Designing a minibinder for a Roseateles PIN domain

How can a small helical binder suit a surface that is both oily and highly charged? This site on a PIN domain-containing protein from Roseateles sets nonpolar side chains among aspartates, glutamate and arginines. Covering nonpolar surface is generally favorable, but taking water away from a charge is costly unless a partner replaces it.

The target sequence is: MVIDTQVVMDWLVFNDVRVQLLVAEVSSGRLRWLGQPAMLDEILHVLGRGVAASYAPDPAQVSAGFAQYCSMASQVPPRAVRLICRDPDDQMFIDLAVEAKARWLISRDRAVLALAKRARAFGVEIRMRPAKSS

The starting binder sequence is: NIRAKIEKIHQKFQKYVKKFPSLLAAYAMFLVKTYKADKAGSIEKLIKGLKSLIRFLEKNYKKAKDEKERKAYKDMIKEAKELKKLAEKEARQ

Modelled complex:
């Protein structure tokens, strides 16, 4: 499974009740969370812009969450045939899901969700579950 | 100016999420969308991100039953719409 930055924030920063099922599946080992160093870099930059320490955990706690739960993968080289996202900032999540043959890509982002039909040809299901169902 | 308005919205989110945790998902969306727009140097990305935020806020406003929570949603919708108008004005220049 691959998850986008907003869903990681729901989990590791805000502990949102809407991700409780996803967290339970990863914590139990029933679901493997796949990521890349660039995804950690993105959330650390997002947090550095305005969340400050007043409500969000410090960056070290987020980094520890990645270290504890995320399986880091190597950089995904460009393919001749790619599933292209209209938002280039989300392309890394798509590319990892396809290369790793991840069953699921979890996102609330409309640009990512718009690829759901085409992603099935690559064996990837794009959905909001469980981040949206609450 | 757009930067000052973004900072004002950050401060309001930080205040409201302490009382109304339902606003956390909206704050996460605001943070990611403003980061992406700034990284790209794109006013159009900011406008698009704010459209998504406003839609999300309005959906959750309809679900909120507590009057103080509803007021917080209305305030955040107002602030987001004002920022979007400012961004649209700048995009026309």
């Amino acid at each position: 499974m691959v998850i986008d930055t907003q869903v990681v924030m729901d989990w590791l920063v805000f502990n949102d009740v809407r991700v409780q099922l996803l967290v339970a599946e990863v914590s139990s080992g029933r679901l493997r969370w796949l990521g890349q160093p660039a995804m950690l870099d993105e959330i650390l930059h997002v947090l550095g812009r305005g969340v400050a320490a007043s409500y969000a955990p410090d960056p070290a706690q987020v980094s520890a969450g990645f270290a504890q739960y995320c399986s880091m993968a190597s950089q995904v080289p460009p393919r001749a045939v790619r599933l292209i996202c209209r938002d280039p900032d989300d392309q890394m999540f798509i590319d990892l899901a396809v290369e790793a043959k991840a069953r699921w890509l979890i996102s609330r982002d409309r640009a990512v969700l718009a690829l759901a039909k085409r992603a099935r040809a690559f064996g990837v299901e794009i959905r909001m579950r469980p981040a949206k169902s609450s | 100016n757009i930067r000052a308005k973004i900072e004002k919205i950050h401060q309001k989110f930080q205040k409201y999420v302490k009382k109304f945790p339902s606003l956390l998902a909206a704050y996460a969306m605001f943070l990611v969308k403003t980061y992406k727009a700034d990284k790209a140097g794109s006013i159009e990305k900011l406008i698009k991100g704010l459209k998504s935020l406003i839609r999300f806020l309005e959906k959750n406003y309809k679900k909120a039953k507590d009057e103080k929570e509803r007021k917080a949603y209305k305030d955040m919708i107002k602030e987001a719409k004002e920022l979007k108008k400012l961004a649209e004005k700048e995009a026309r220049q």

All structures and binding outcomes here come from computation, and none has been measured. Each variant is made from, and compared with, the incumbent, meaning the best design so far. Mutations are always in the binder.

Binder K33, in helix 2, forms a salt bridge with target D109. What does K33R do?

Result: The modelled interaction gets weaker, and K33 stays. The variant cannot be placed reliably on the target, so no contacts explain the loss, but positive charge alone seems insufficient.

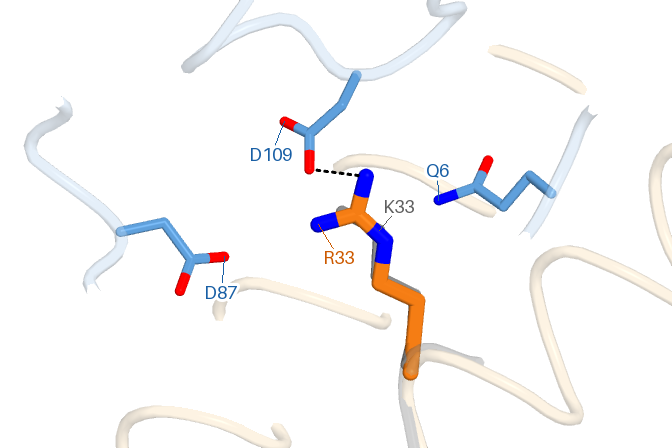
K33R near target Q6, D87 and D109, with the old side chain gray, the new one orange and target residues blue. These views use one predicted model apiece and draw its polar contacts as dashes; some don't hold up in repeat predictions, and the text doesn't count them.

Binder K36, also in helix 2, pairs with target D87 and D90 and rests against D89. How does the same exchange, K36R, fare here?

Result: This is a predicted gain, and the variant becomes the incumbent. R36 keeps target D89 and D90 but trades D87 for E42. Arginine's longer reach and broad charged end probably suit the spacing of these acids.

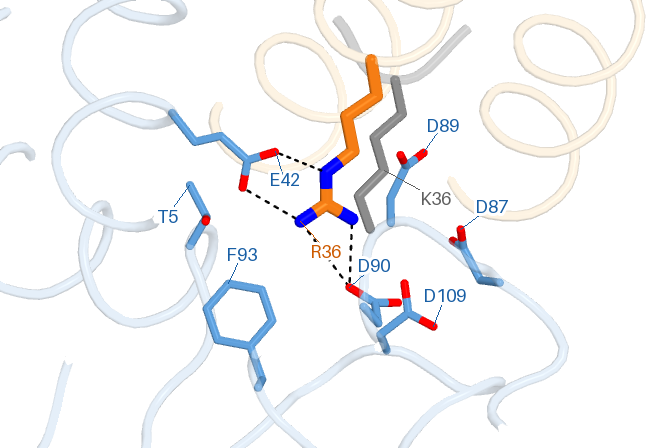
K36R among target E42, D87, D89 and D90.

Binder V17, in helix 1, leans on target Y55. What follows from V17L?

Result: The mutation is predicted to be tolerated, with essentially no change, and is not carried forward. L17 meets the same ring, so the extra carbon apparently adds little.

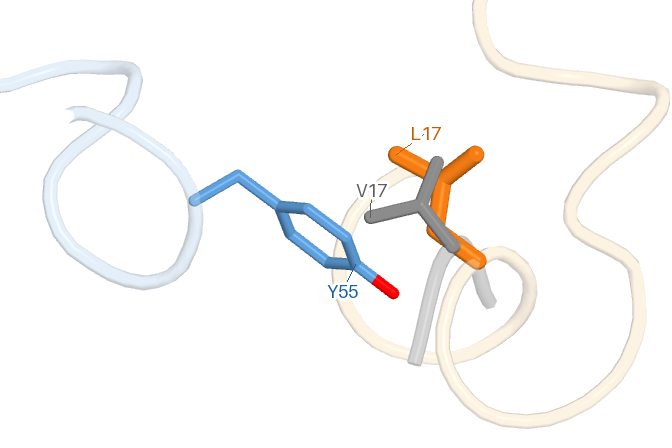
V17L beside target Y55.

Binder L31, in helix 2, lies against target M9 and V51. What happens with L31V?

Result: The predicted loss is large, so L31 stays. V31 touches target V46, R49 and V51, and the binder shifts. Binder E7 and H10 pick up target R49, while binder Y27, A28 and M29 lose target F14, M9 and Q6, respectively. Valine may be too short to reach M9 and keep the helix seated.

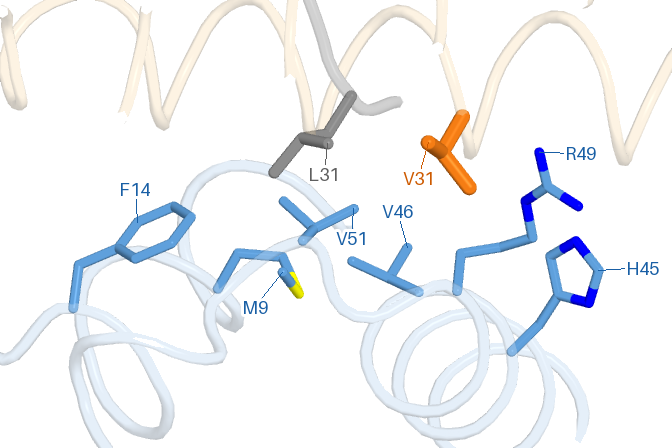
L31V with target M9, V46, R49 and V51.

Binder A25, in helix 2, only grazes target D10, D16, R18 and R108. What is the effect of A25Q?

Result: The modelled interaction gets stronger, and Q25 joins R36 in the incumbent. Q25 hydrogen-bonds to target D10 and R18, lies along R18 and R108, and has a backbone hydrogen bond with R108. Elsewhere, binder H10 meets target V51, and binder S22 gains a backbone hydrogen bond with target R18. An amide both donates and accepts hydrogen bonds, which plausibly suits a patch of mixed charge.

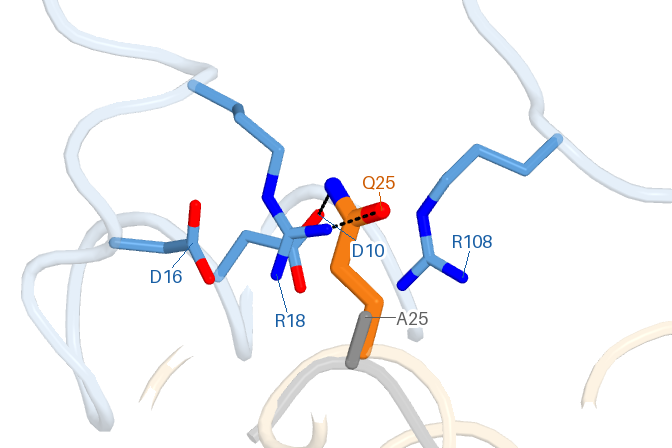
A25Q with target D10, D16, R18 and R108.

Binder Y35, in helix 2, spans target E42, H45, V46 and R49. Binder R55, in helix 3, touches the similarly charged target R110. How does Y35H+R55V compare?

Result: By the model, this variant is less likely to bind, and it is set aside. H35 retains only target H45 and V46, while V55 touches R110 without the repulsion. Lost coverage at position 35 may outweigh that relief, though the mutations are not tested separately.

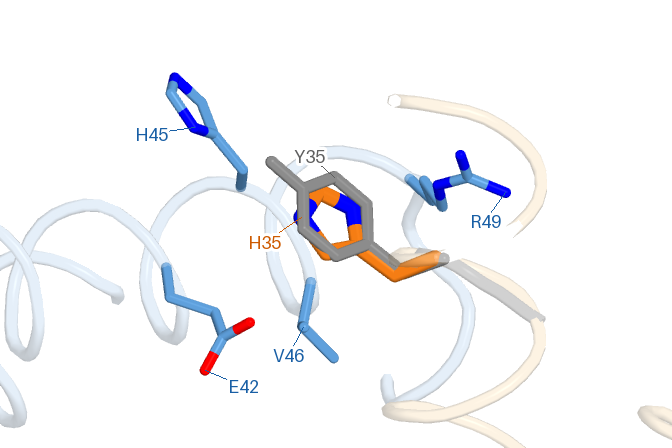
Y35H with target E42, H45, V46 and R49.

Binder Q25 hydrogen-bonds to target D10 and R18, and binder D38, in helix 2, forms a salt bridge with target R49. What comes of Q25A+D38Q?

Result: A predicted loss leaves the incumbent unchanged. A25 keeps just the backbone hydrogen bond with target R108, and Q38 offers R49 a hydrogen bond in place of the salt bridge. Either change could contribute.

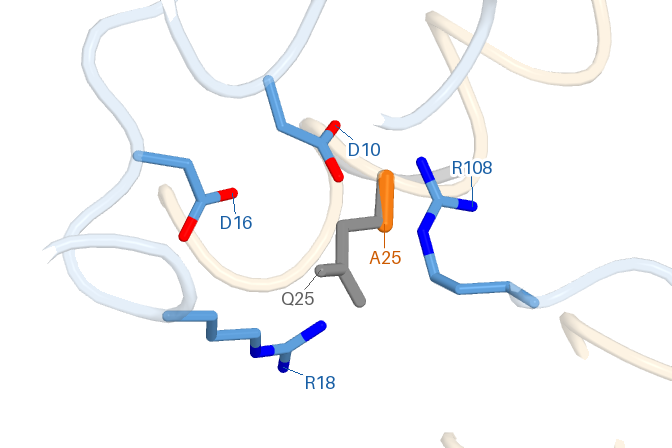
Q25A with target D10, D16, R18 and R108.

What if Q25Y puts an aromatic ring where the glutamine meets target D10, R18 and R108?

Result: The mutation is predicted to be very damaging, and Q25 stays. No dependable bound arrangement emerges. A rigid phenol may be unable to reproduce the amide's hydrogen bonds, but there are no contacts to confirm this.

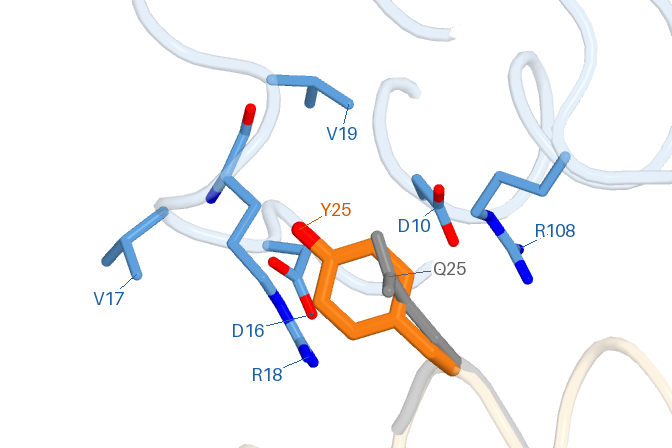
Q25Y laid onto the earlier design's pose, near target D10, D16, R18 and R108.

Binder K45, in helix 3, forms a salt bridge with target D89 in the incumbent. How does K45H fare?

Result: The modelled interaction gets much weaker, and K45 is retained. The variant's placement is uncertain. Histidine is shorter and mostly uncharged at neutral pH, so it probably cannot sustain the salt bridge.

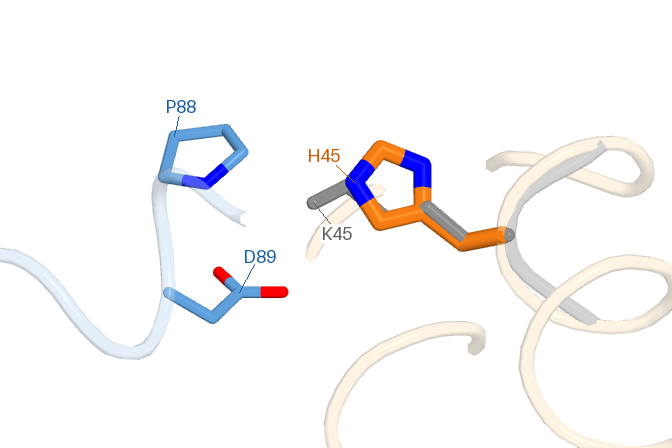
K45H laid onto the earlier design's pose, near target P88 and D89.

Binder Q14, in helix 1, now brushes target V51, A52, S54 and Y55, while binder M29, in helix 2, rests on target Q6. What does Q14N+M29R do?

Result: The pair brings a large predicted loss and is dropped. N14 has no consistent partner, and R29 only skims target Q6 and D109. The binder shifts, bringing its E7 and H10 to target R49 and losing contacts that include binder V17 with target Y55 and binder S22 with target R18. A poorly paired charge at position 29 is one possible cause, but neither mutation is isolated.

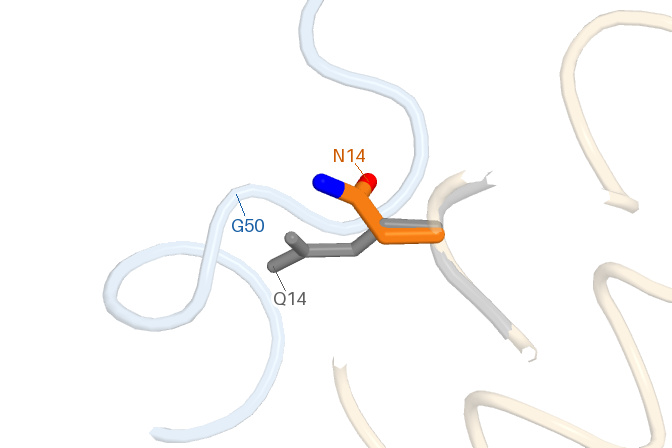
Q14N near target G50, with the old binder laid onto the new pose.

Binder Q25 engages target D10, R18 and R108, and binder L31 touches target M9 and V51. What about Q25W+L31I?

Result: The combination is predicted to be damaging and is not kept. W25 preserves most of glutamine's contacts but lacks the hydrogen bond to target R18, while I31 keeps leucine's partners. Binder P21 and F56 gain target R18 and R108, respectively, and binder Y35 loses target E42. The missing hydrogen bond may matter, as may isoleucine's different branching. Since tryptophan is accommodated here, size alone is unlikely to explain the tyrosine result.

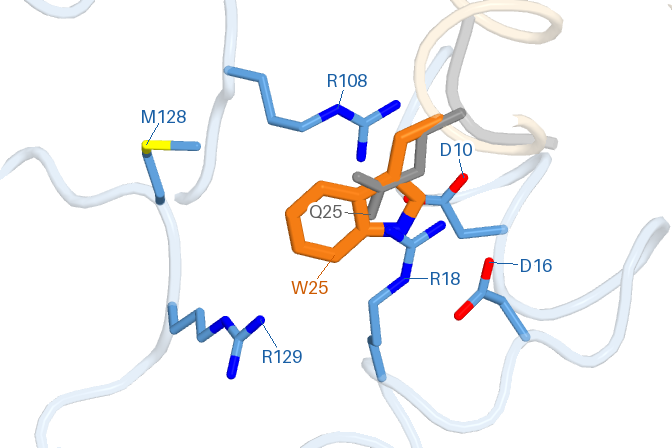
Q25W with target D10, D16, R18 and R108.

Binder L24, in helix 2, sits against target F14, and binder Y35 covers target E42, H45, V46 and R49. Where does L24E+Y35L lead?

Result: By the model, the variant is far less likely to bind, and the incumbent stands. It has no reliable placement from which to read contacts. A charge beside nonpolar F14 could be costly, as could losing the broad ring at binder position 35.

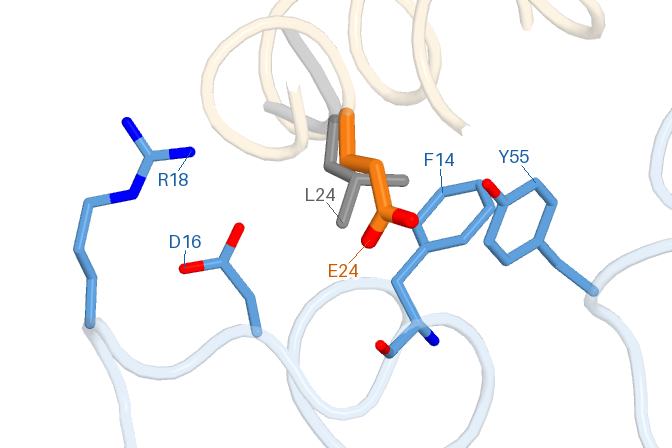
L24E laid onto the earlier design's pose, near target F14, D16, R18 and Y55.

With R36 and Q25 in place, binder K33 bridges target D87 and D109. How does K33R behave in this setting?

Result: It is again a predicted loss, so lysine remains. R33 pairs with target D109 alone, and binder H10 and L31 leave target V51. Lysine's compact charged tip seems to fit this spot better.

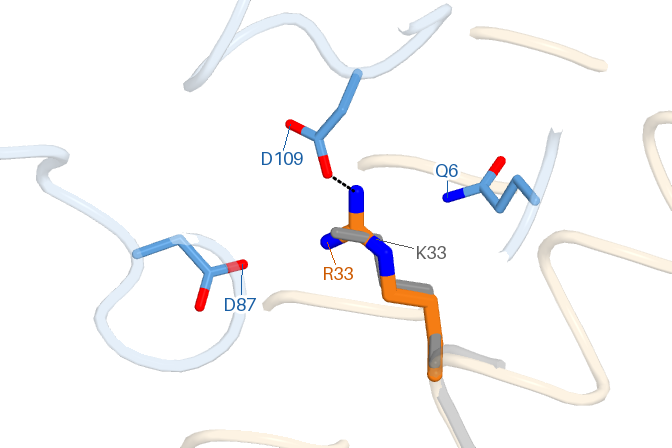
K33R with target Q6, D87 and D109.

Binder H10, in helix 1, touches target V51, while binder Q25 hydrogen-bonds to target D10 and R18. What does H10L+Q25E bring?

Result: The modelled interaction gets weaker, and neither mutation is kept. L10 only grazes target R49. E25 forms salt bridges with target R18 and R108 but sits near the negative D10. Binder T34 gains a hydrogen bond to target R49, but binder D38 loses its salt bridge there, and binder S22 and M29 lose their links to target R18 and Q6. Repulsion from D10 may offset the new salt bridges, although H10L could also be responsible.

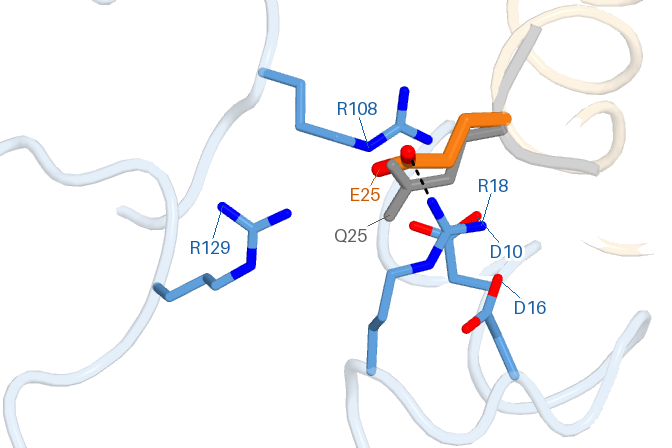
Q25E with target D10, D16, R18 and R108.

What happens when L24A shortens the binder side chain that rests on target F14?

Result: The mutation is predicted to be advantageous, and A24 enters the incumbent. Alanine still touches F14, while binder L31 loses target V51. The contacts do not explain the gain, though a small nonpolar side chain might let the helix settle more comfortably.

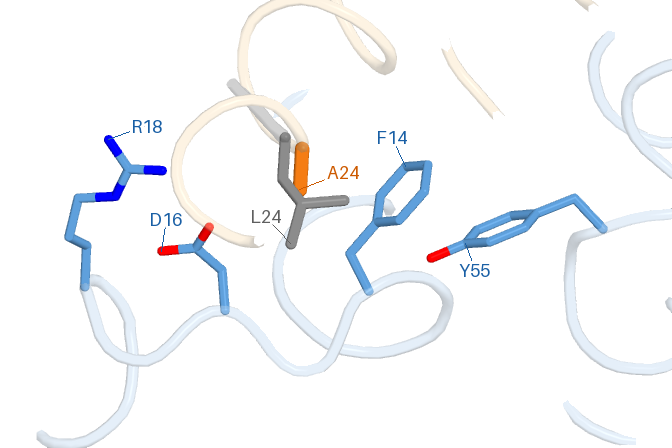
L24A with target F14, D16, R18 and Y55.

Binder Q25 now lies against target D10, R18 and R108, with side-chain hydrogen bonds to the first two. What does Q25A do on its own?

Result: It gives a predicted loss, so glutamine stays. A25 retains only the backbone hydrogen bond with target R108. With no accompanying mutation, this supports the idea that the amide side chain itself contributes.

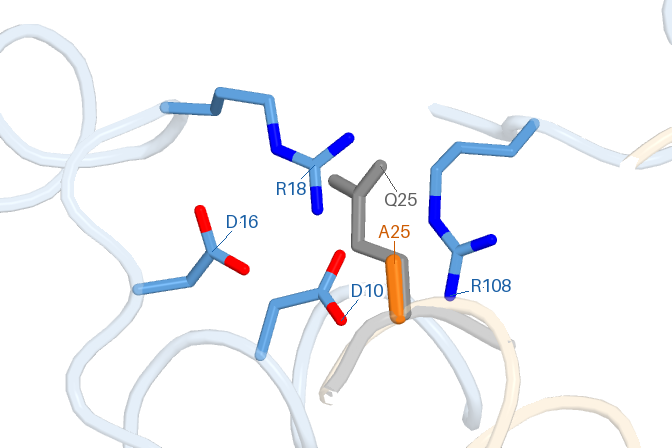
Q25A beside target D10, D16, R18 and R108.

Binder Y27, in helix 2, leans on target F14, while binder A64, in a loop, has no regular partner on the target. How does Y27I+A64V fare?

Result: The pair is a predicted gain and is carried forward. I27 touches both target F14 and Y55, and V64 still makes no lasting contact. Binder H10 now rests on and hydrogen-bonds to target Y55, while binder V17 and K18 leave that ring and binder Q14 loses its hydrogen bond to the backbone of target V51. A better fit around Y55 is a plausible cause, but an indirect effect of A64V cannot be excluded.

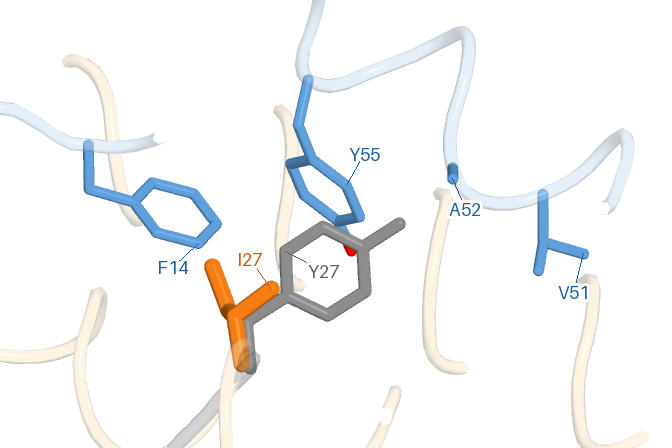
Y27I with target F14, V51, A52 and Y55.

This variant, L24A+A25Q+Y27I+K36R+A64V relative to the start, is the best overall. Its modelled interaction is much stronger than that of the starting binder, and its interface is predicted with confidence.

The final binder sequence is: NIRAKIEKIHQKFQKYVKKFPSLAQAIAMFLVKTYRADKAGSIEKLIKGLKSLIRFLEKNYKKVKDEKERKAYKDMIKEAKELKKLAEKEARQ

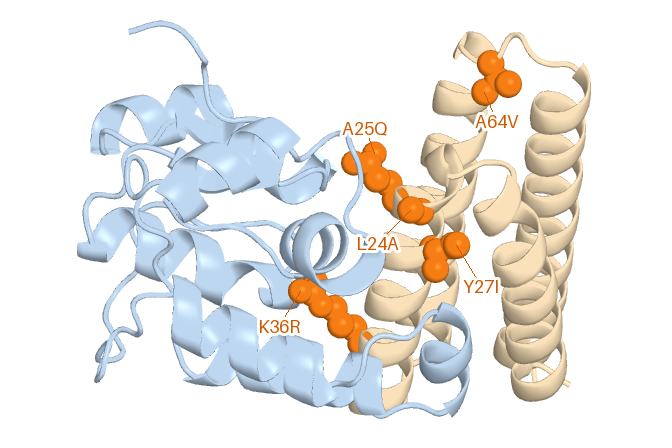
The whole final complex, with the target pale blue, the binder pale orange and side chains that differ from the start as orange spheres.

What, then, does this target want from a binder? The predictions favor a nonpolar face on helix 2, with binder A24, I27, A28 and L31 covering target M9, F14 and Y55, and binder M29 and V32 against target Q6. Alanine is preferred to leucine at position 24, whereas position 31 seems to need leucine's reach. Helix 1 adds binder H10 and F13 against target Y55.

Around that face, the predictions favor closely matched polar partners. These are a neutral amide at binder position 25 between target D10 and R18, lysine at 33 for target D87 and D109, arginine at 36 for target E42 and D90, and lysine at 45 for target D89. Binder Y35 and D38, beside target R49, also look worth keeping, though they are changed only alongside other mutations.

The model disfavors alanine or tyrosine at binder position 25, valine at 31, arginine at 33 and histidine at 45. On the less certain evidence of paired mutations, it also argues against tryptophan or glutamate at 25, smaller side chains at 35, and charges at 24 or 29.